Fitting a helical minibinder to a CENP-V/GFA domain

A protein surface that mixes acidic side chains, small polar groups and exposed hydrophobic patches poses an awkward chemical problem. Its charged and polar groups are already comfortable in water, so a binder has to replace the water it displaces with suitable partners while also fitting the greasy parts. Our target, a CENP-V/GFA domain-containing protein from Rhodobacterales, presents such a site.

The target sequence: MSHTGHCLCGAIGFAFDGPVTWVLHCHCESCRRATASPMTTFVSVPDAQLAWSGATPAAFASSPGVTRGFCPTCGSPLFYRNDSLPGETHLYVALLDDPGAFTPEGHDFLEERIVWMQPLPDTRTPHA

The starting binder, 64 residues long, with two helices facing the site: NRKFKYSLRFVRRQLRRYRRAYRRYAEMARQGKGDPKFVAGKISHARIQLKYYREELEKYRRAQ

Backbone model:
Amino acid sequence: MSHTGHCLCGAIGFAFDGPVTWVLHCHCESCRRATASPMTTFVSVPDAQLAWSGATPAAFASSPGVTRGFCPTCGSPLFYRNDSLPGETHLYVALLDDPGAFTPEGHDFLEERIVWMQPLPDTRTPHA
Amino acid sequence: NRKFKYSLRFVRRQLRRYRRAYRRYAEMARQGKGDPKFVAGKISHARIQLKYYREELEKYRRAQ
């Protein structure tokens, strides 16, 4: 089943079939600044399965080897790429047409969490 | 309009993040845990970011 998503204005879309590499919540300060949000959730997709449609994402080199993509029309953050992790693109789960299709495996950089932010449960662990 | 690209607090937090990441993934590599390509990528990334943010911190030290 193909997974699809788009930026707020719809000018840029993406699709991939899976399987994905991982799904994680991220609390790091860089991600918070990139999204203006207290945390975000990534799905890591191998580049070979990722297809872009519509307009071309704009790119920002936020630190050495890191590229952050966004929609130049509406500003939606779209992706994160890291040259040290070649062959994969991190997409924001919140942009998926069905974000519930993926269950996050846990939290990354939890120690950078804003003090008032309570962590979401780790969904890999069954709840009673 | 700031004299420096980043705040001192931000630079210090980035250094703390990548020191922790480096220690974590270096230990995983020693234990043979995780996907070796992924772990090596994380170590490389941490080293690159540490070099970058150490240079940013040095700008503050030179301004004192």

Every structure here is computed, and every verdict on binding is a prediction from the modelled interface, not a measurement. Each trial makes one or more swaps in the working design, the best binder so far, and is compared with it.

Would I48V hurt the binder's grip on the target? Prediction: Yes, it would weaken binding. Ile48, on the binder's second helix, rests against target Pro64, and valine keeps that contact. Valine is one carbon smaller, so it may cover the proline ring less fully. Isoleucine stays.

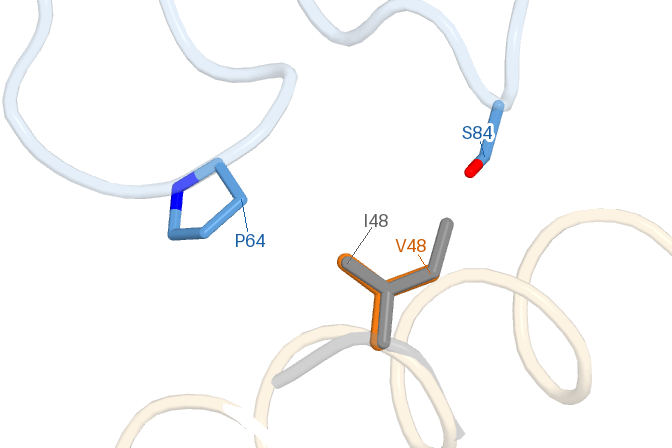
I48V beside target Pro64 and Ser84, with the old side chain in gray, the new one in orange and target residues in blue. Each close-up shows one of several predicted models, with close polar atoms joined by dashes; the text counts only contacts that most of the models share.

Would the binder bind better or worse after H45Y? Prediction: Worse, apparently. His45, on the second helix, lies against target Asn82 and hydrogen bonds to it. The tyrosine variant cannot be placed reliably, so its contacts are unknown. Plausibly the longer side chain cannot reproduce histidine's close polar fit.

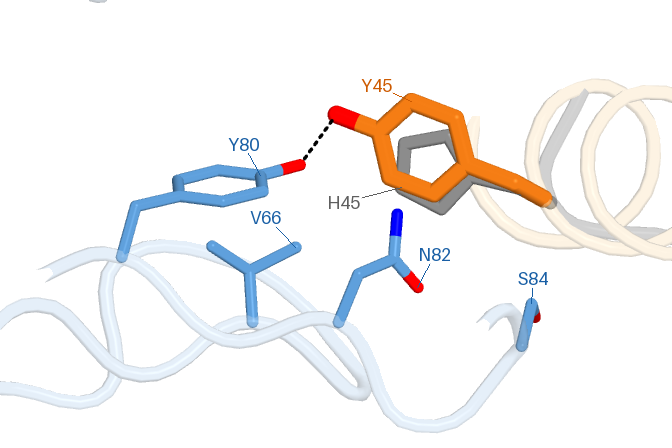
H45Y with target Val66, Tyr80, Asn82 and Ser84.

Does binding rise after K42M? Prediction: Yes, it rises. Lys42 on the second helix only grazes target Leu85, and so does methionine, so the contacts do not explain the gain. An uncharged side chain may simply be easier to accommodate near a leucine. K42M joins the working design.

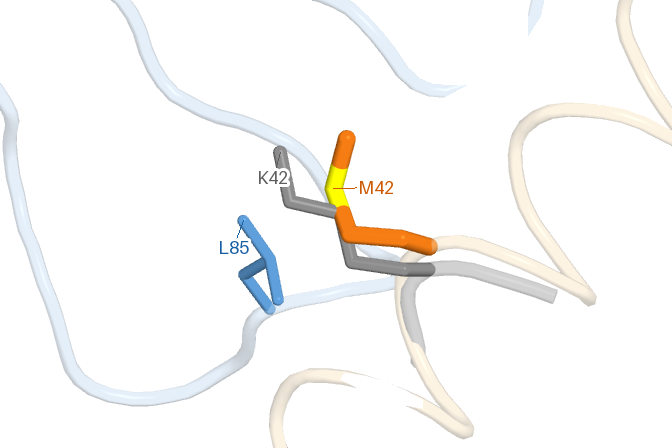
K42M next to target Leu85.

Would H45P loosen the binder's hold? Prediction: Yes, it would weaken binding greatly. The variant has no dependable modelled position on the target. Proline cannot make histidine's hydrogen bond to target Asn82, and it also lacks the backbone NH that a helix relies on, so it may distort the second helix. His45 stays.

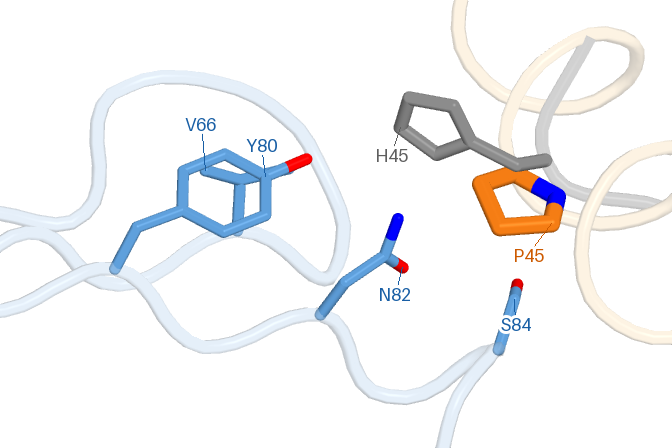
H45P laid onto the earlier design's pose, with target Val66, Tyr80, Asn82 and Ser84.

Is binding better or worse after S44N? Prediction: Neither, it should be similar. Ser44 on the second helix hardly reaches target Ser84, whereas asparagine hydrogen bonds to it. The new bond may only repay the cost of taking both groups away from water. The swap is not kept.

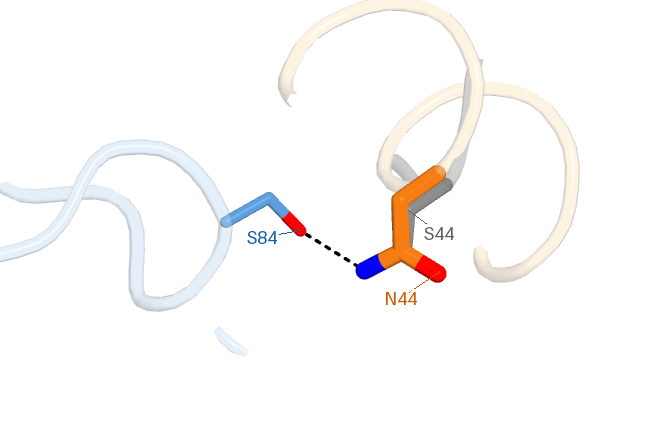
S44N beside target Ser84.

Does binding rise with R13V and R20E together? Prediction: No, it falls sharply. On the first helix, Arg13 forms a salt bridge with target Glu29, although it also sits near the positive target Arg33, and Arg20 brushes target Glu111. The variant's placement is too uncertain to read. Valine cannot form a salt bridge, and glutamate would bring negative charge toward an acidic residue, so either swap or both could be responsible.

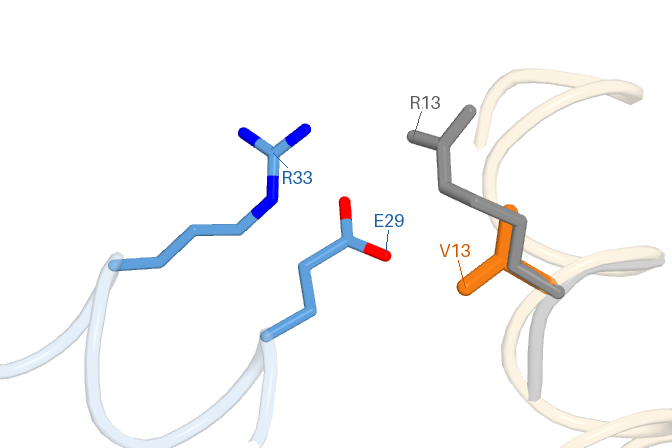
R13V laid onto the earlier design's pose, with target Glu29 and Arg33.

Would pairing S44N with Q49N hurt the grip? Prediction: Yes, it would weaken binding. Gln49, on the second helix, hydrogen bonds to target Ser63 and the backbone of target Pro64. The shorter asparagine merely leans on the proline, while binder Asn44 again bonds to target Ser84. First-helix contacts shift too. Since S44N alone changes little, suspicion falls on Q49N.

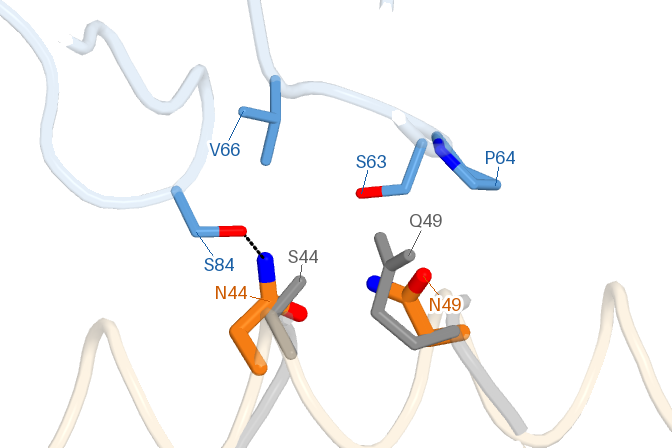
Q49N and S44N with target Ser63, Pro64, Val66 and Ser84.

Would the binder do better or worse with F10M? Prediction: Neither, binding should be similar. Phe10 on the first helix lies against target Glu29 and Arg33, while methionine finds no lasting partner. Among other shifts, binder Arg17 gains a salt bridge to target Glu29, which may compensate. The working design is unchanged.

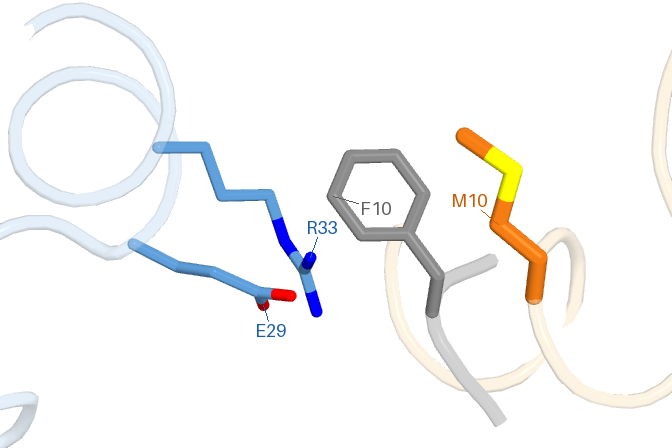
F10M near target Glu29 and Arg33.

Does binding increase after F10R and F38I? Prediction: No, it falls. Arginine at binder position 10 gives up the ring's contacts with target Glu29 and Arg33. On the second helix, Ile38 still meets target Leu85, as Phe38 does. Added positive charge near target Arg33 or a smaller hydrophobic surface at position 38 could be costly, but this trial cannot separate them.

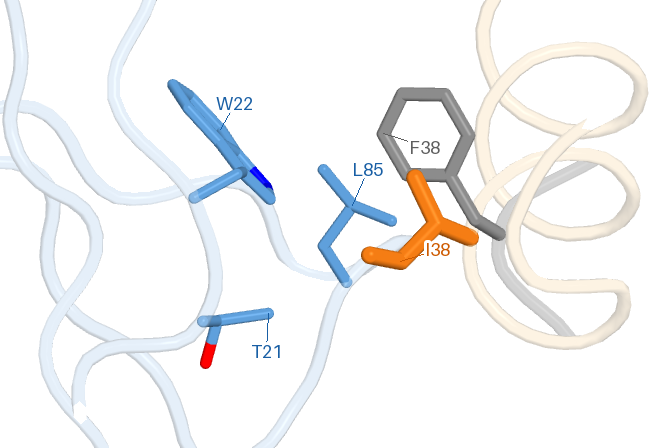
F38I with target Thr21, Trp22 and Leu85.

Would Y52A weaken the binder's hold? Prediction: No, binding should hold steady. Tyr52 on the second helix sits against target Pro64, which alanine scarcely reaches. Either the ring contributes little, or changes elsewhere, including a salt bridge from binder Arg17 to target Glu29, offset its loss. Tyrosine remains.

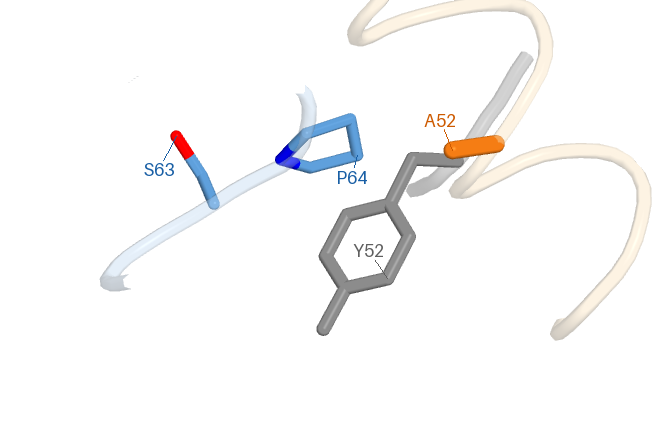
Y52A beside target Ser63 and Pro64.

Is binding better or worse after F10I? Prediction: Neither, it should be much the same. Like methionine, isoleucine loses the packing against target Glu29 and Arg33, and binder Arg17 again pairs with that glutamate. The phenyl ring looks dispensable, but this swap is not carried forward.

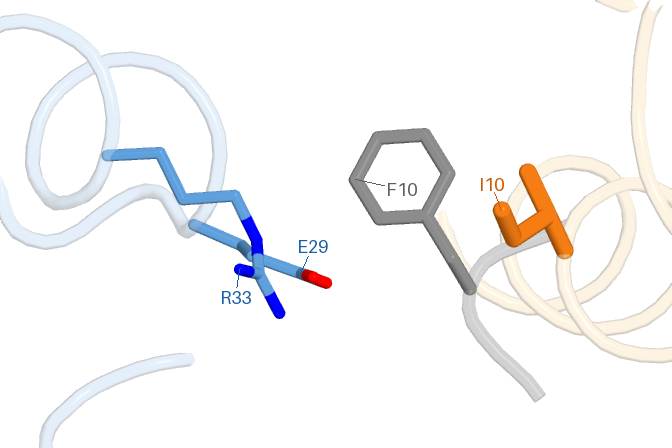
F10I near target Glu29 and Arg33.

Does binding rise with Q49N alone? Prediction: No, it falls. Asparagine only skims target Ser63 and Pro64, and glutamine's hydrogen bonds disappear, again with shifts along the first helix. The two side chains carry the same amide and differ by one methylene, which suggests that reach is what matters here.

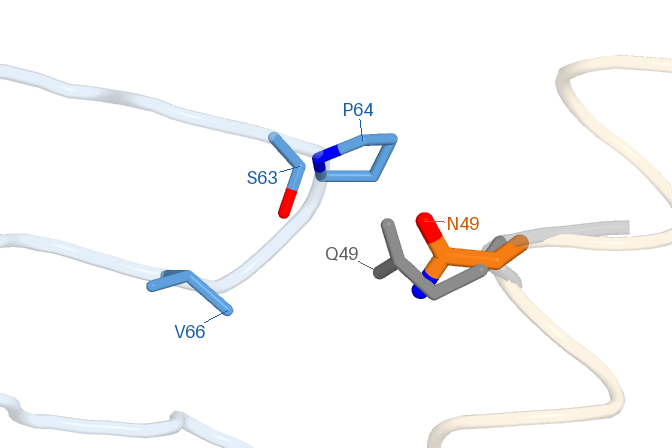
Q49N with target Ser63, Pro64 and Val66.

Would F10Y hurt the grip? Prediction: No, binding should stay level. Tyrosine rests on target Glu29 and Arg33 just as phenylalanine does, and its added hydroxyl brings no evident benefit. The swap is set aside.

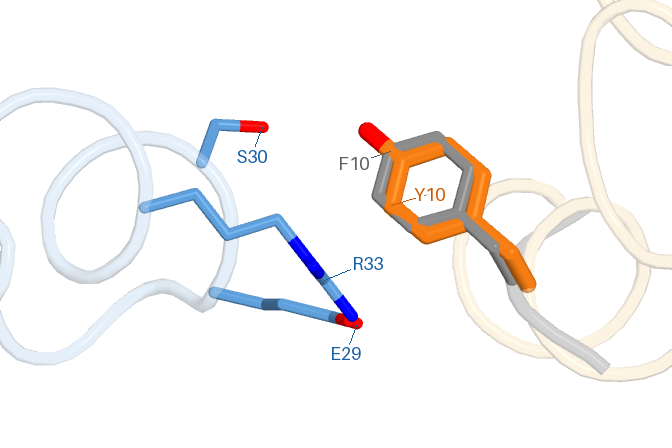
F10Y with target Glu29, Ser30 and Arg33.

Would the binder bind better or worse after R13L and Q49S? Prediction: Much worse, apparently. Leucine at binder position 13 trades the salt bridge to target Glu29 for a glancing touch, and serine at 49 loses the hydrogen bonds to target Ser63 and Pro64. New contacts elsewhere, such as binder Phe38 against target Trp22, do not appear to compensate. Each helix loses a polar attachment, though the share of each swap is unknown.

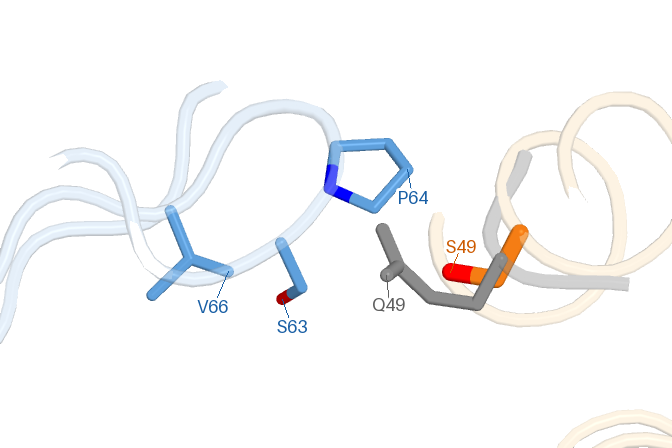
Q49S with target Ser63, Pro64 and Val66.

Does binding rise after F10H and R20Y? Prediction: Yes, it rises. Binder His10 makes no persistent contact, but Tyr20 settles against target Glu111, which Arg20 only brushes. Further along the first helix, Arg24 gains a salt bridge to that glutamate and Ala21 meets target Phe109. The tyrosine ring may offer the glutamate's carbon chain a broader surface, but neither swap is tested alone, so the credit belongs to the pair. Both enter the working design.

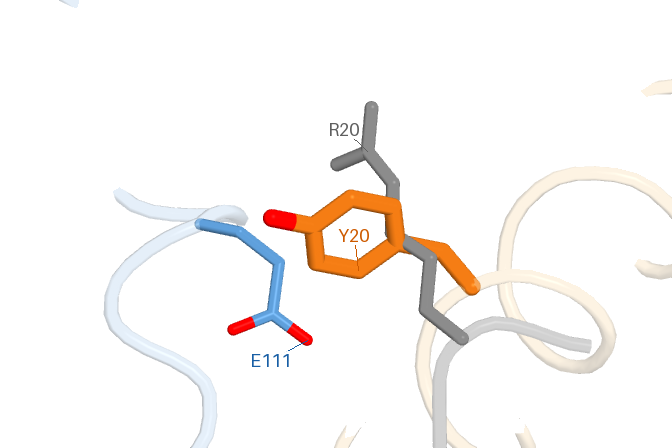
R20Y beside target Glu111.

Would D35R loosen the binder's hold? Prediction: No, it would improve it. Asp35, in the loop between the helices, has no stable partner on the target. Arginine forms a salt bridge with target Glu105, lies against target Trp22 and hydrogen bonds to the backbone of target Thr21. Its length, positive charge and flat guanidinium group probably suit this mix of acid, aromatic ring and backbone. D35R is kept.

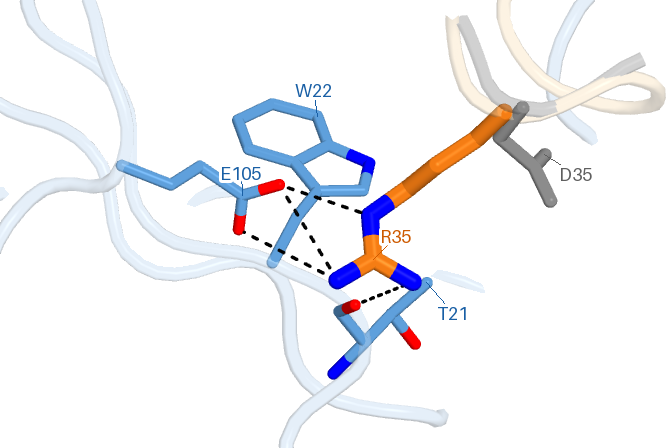
D35R with target Thr21, Trp22 and Glu105.

Is binding better or worse with F38H and Y52H? Prediction: Neither, it should be similar. Binder Phe38 now touches target Trp22, Leu24 and Leu85. Histidine keeps the tryptophan and Leu24 but exchanges Leu85 for packing and a hydrogen bond with target Asp108. Binder His52 preserves the contact with target Pro64. Binder Arg24 meanwhile loses its salt bridge to target Asp108, so gains and losses may cancel. Neither swap is kept.

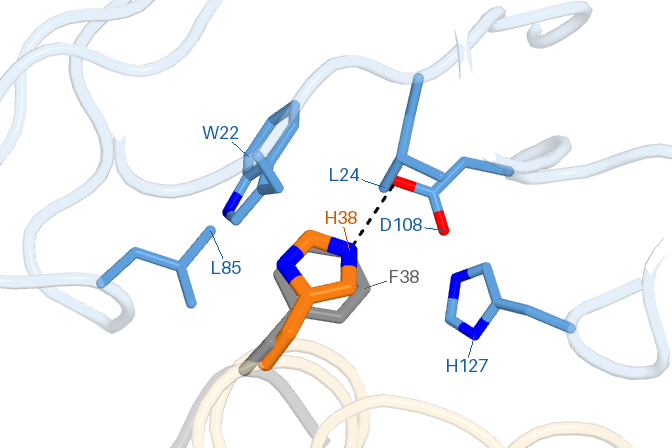
F38H with target Trp22, Leu24, Leu85, Asp108 and His127.

The best design overall carries F10H, R20Y, D35R and K42M. It is predicted to bind far better than the starting binder, and its interface is modelled with confidence.

Its sequence: NRKFKYSLRHVRRQLRRYRYAYRRYAEMARQGKGRPKFVAGMISHARIQLKYYREELEKYRRAQ

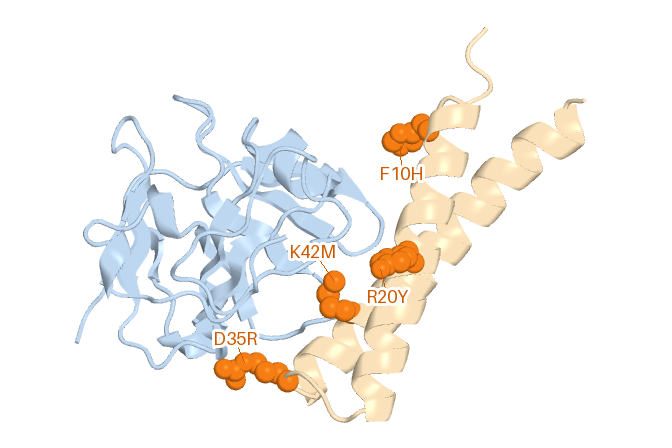
The whole final complex, with the target in pale blue, the binder in pale orange and side chains that differ from the start as orange spheres.

The predictions favor a binder that meets this target's acidic residues with long, positive side chains. Binder Arg13 pairs with target Glu29, Arg17 with target Glu29 and Glu112, Arg24 with target Asp108 and Glu111, and the loop's Arg35 with target Glu105. Of these, only Arg35 is tested by a single swap. Around them, the models favor uncharged packing: binder Tyr20 on target Glu111, binder Ala21, Tyr25 and Met42 on target Phe109, and a ring at binder position 38 against target Trp22 and Leu24.

On the second helix, the predictions favor histidine at 45 for target Asn82, glutamine's full reach at 49 for target Ser63 and Pro64, and isoleucine over valine at 48. Binder positions 10, 44 and 52 look more forgiving. The changes to avoid are shortening Gln49, putting tyrosine or proline at 45 and, on the evidence of paired swaps only, making Arg13 hydrophobic, placing an acid at 20 or combining F10R with F38I.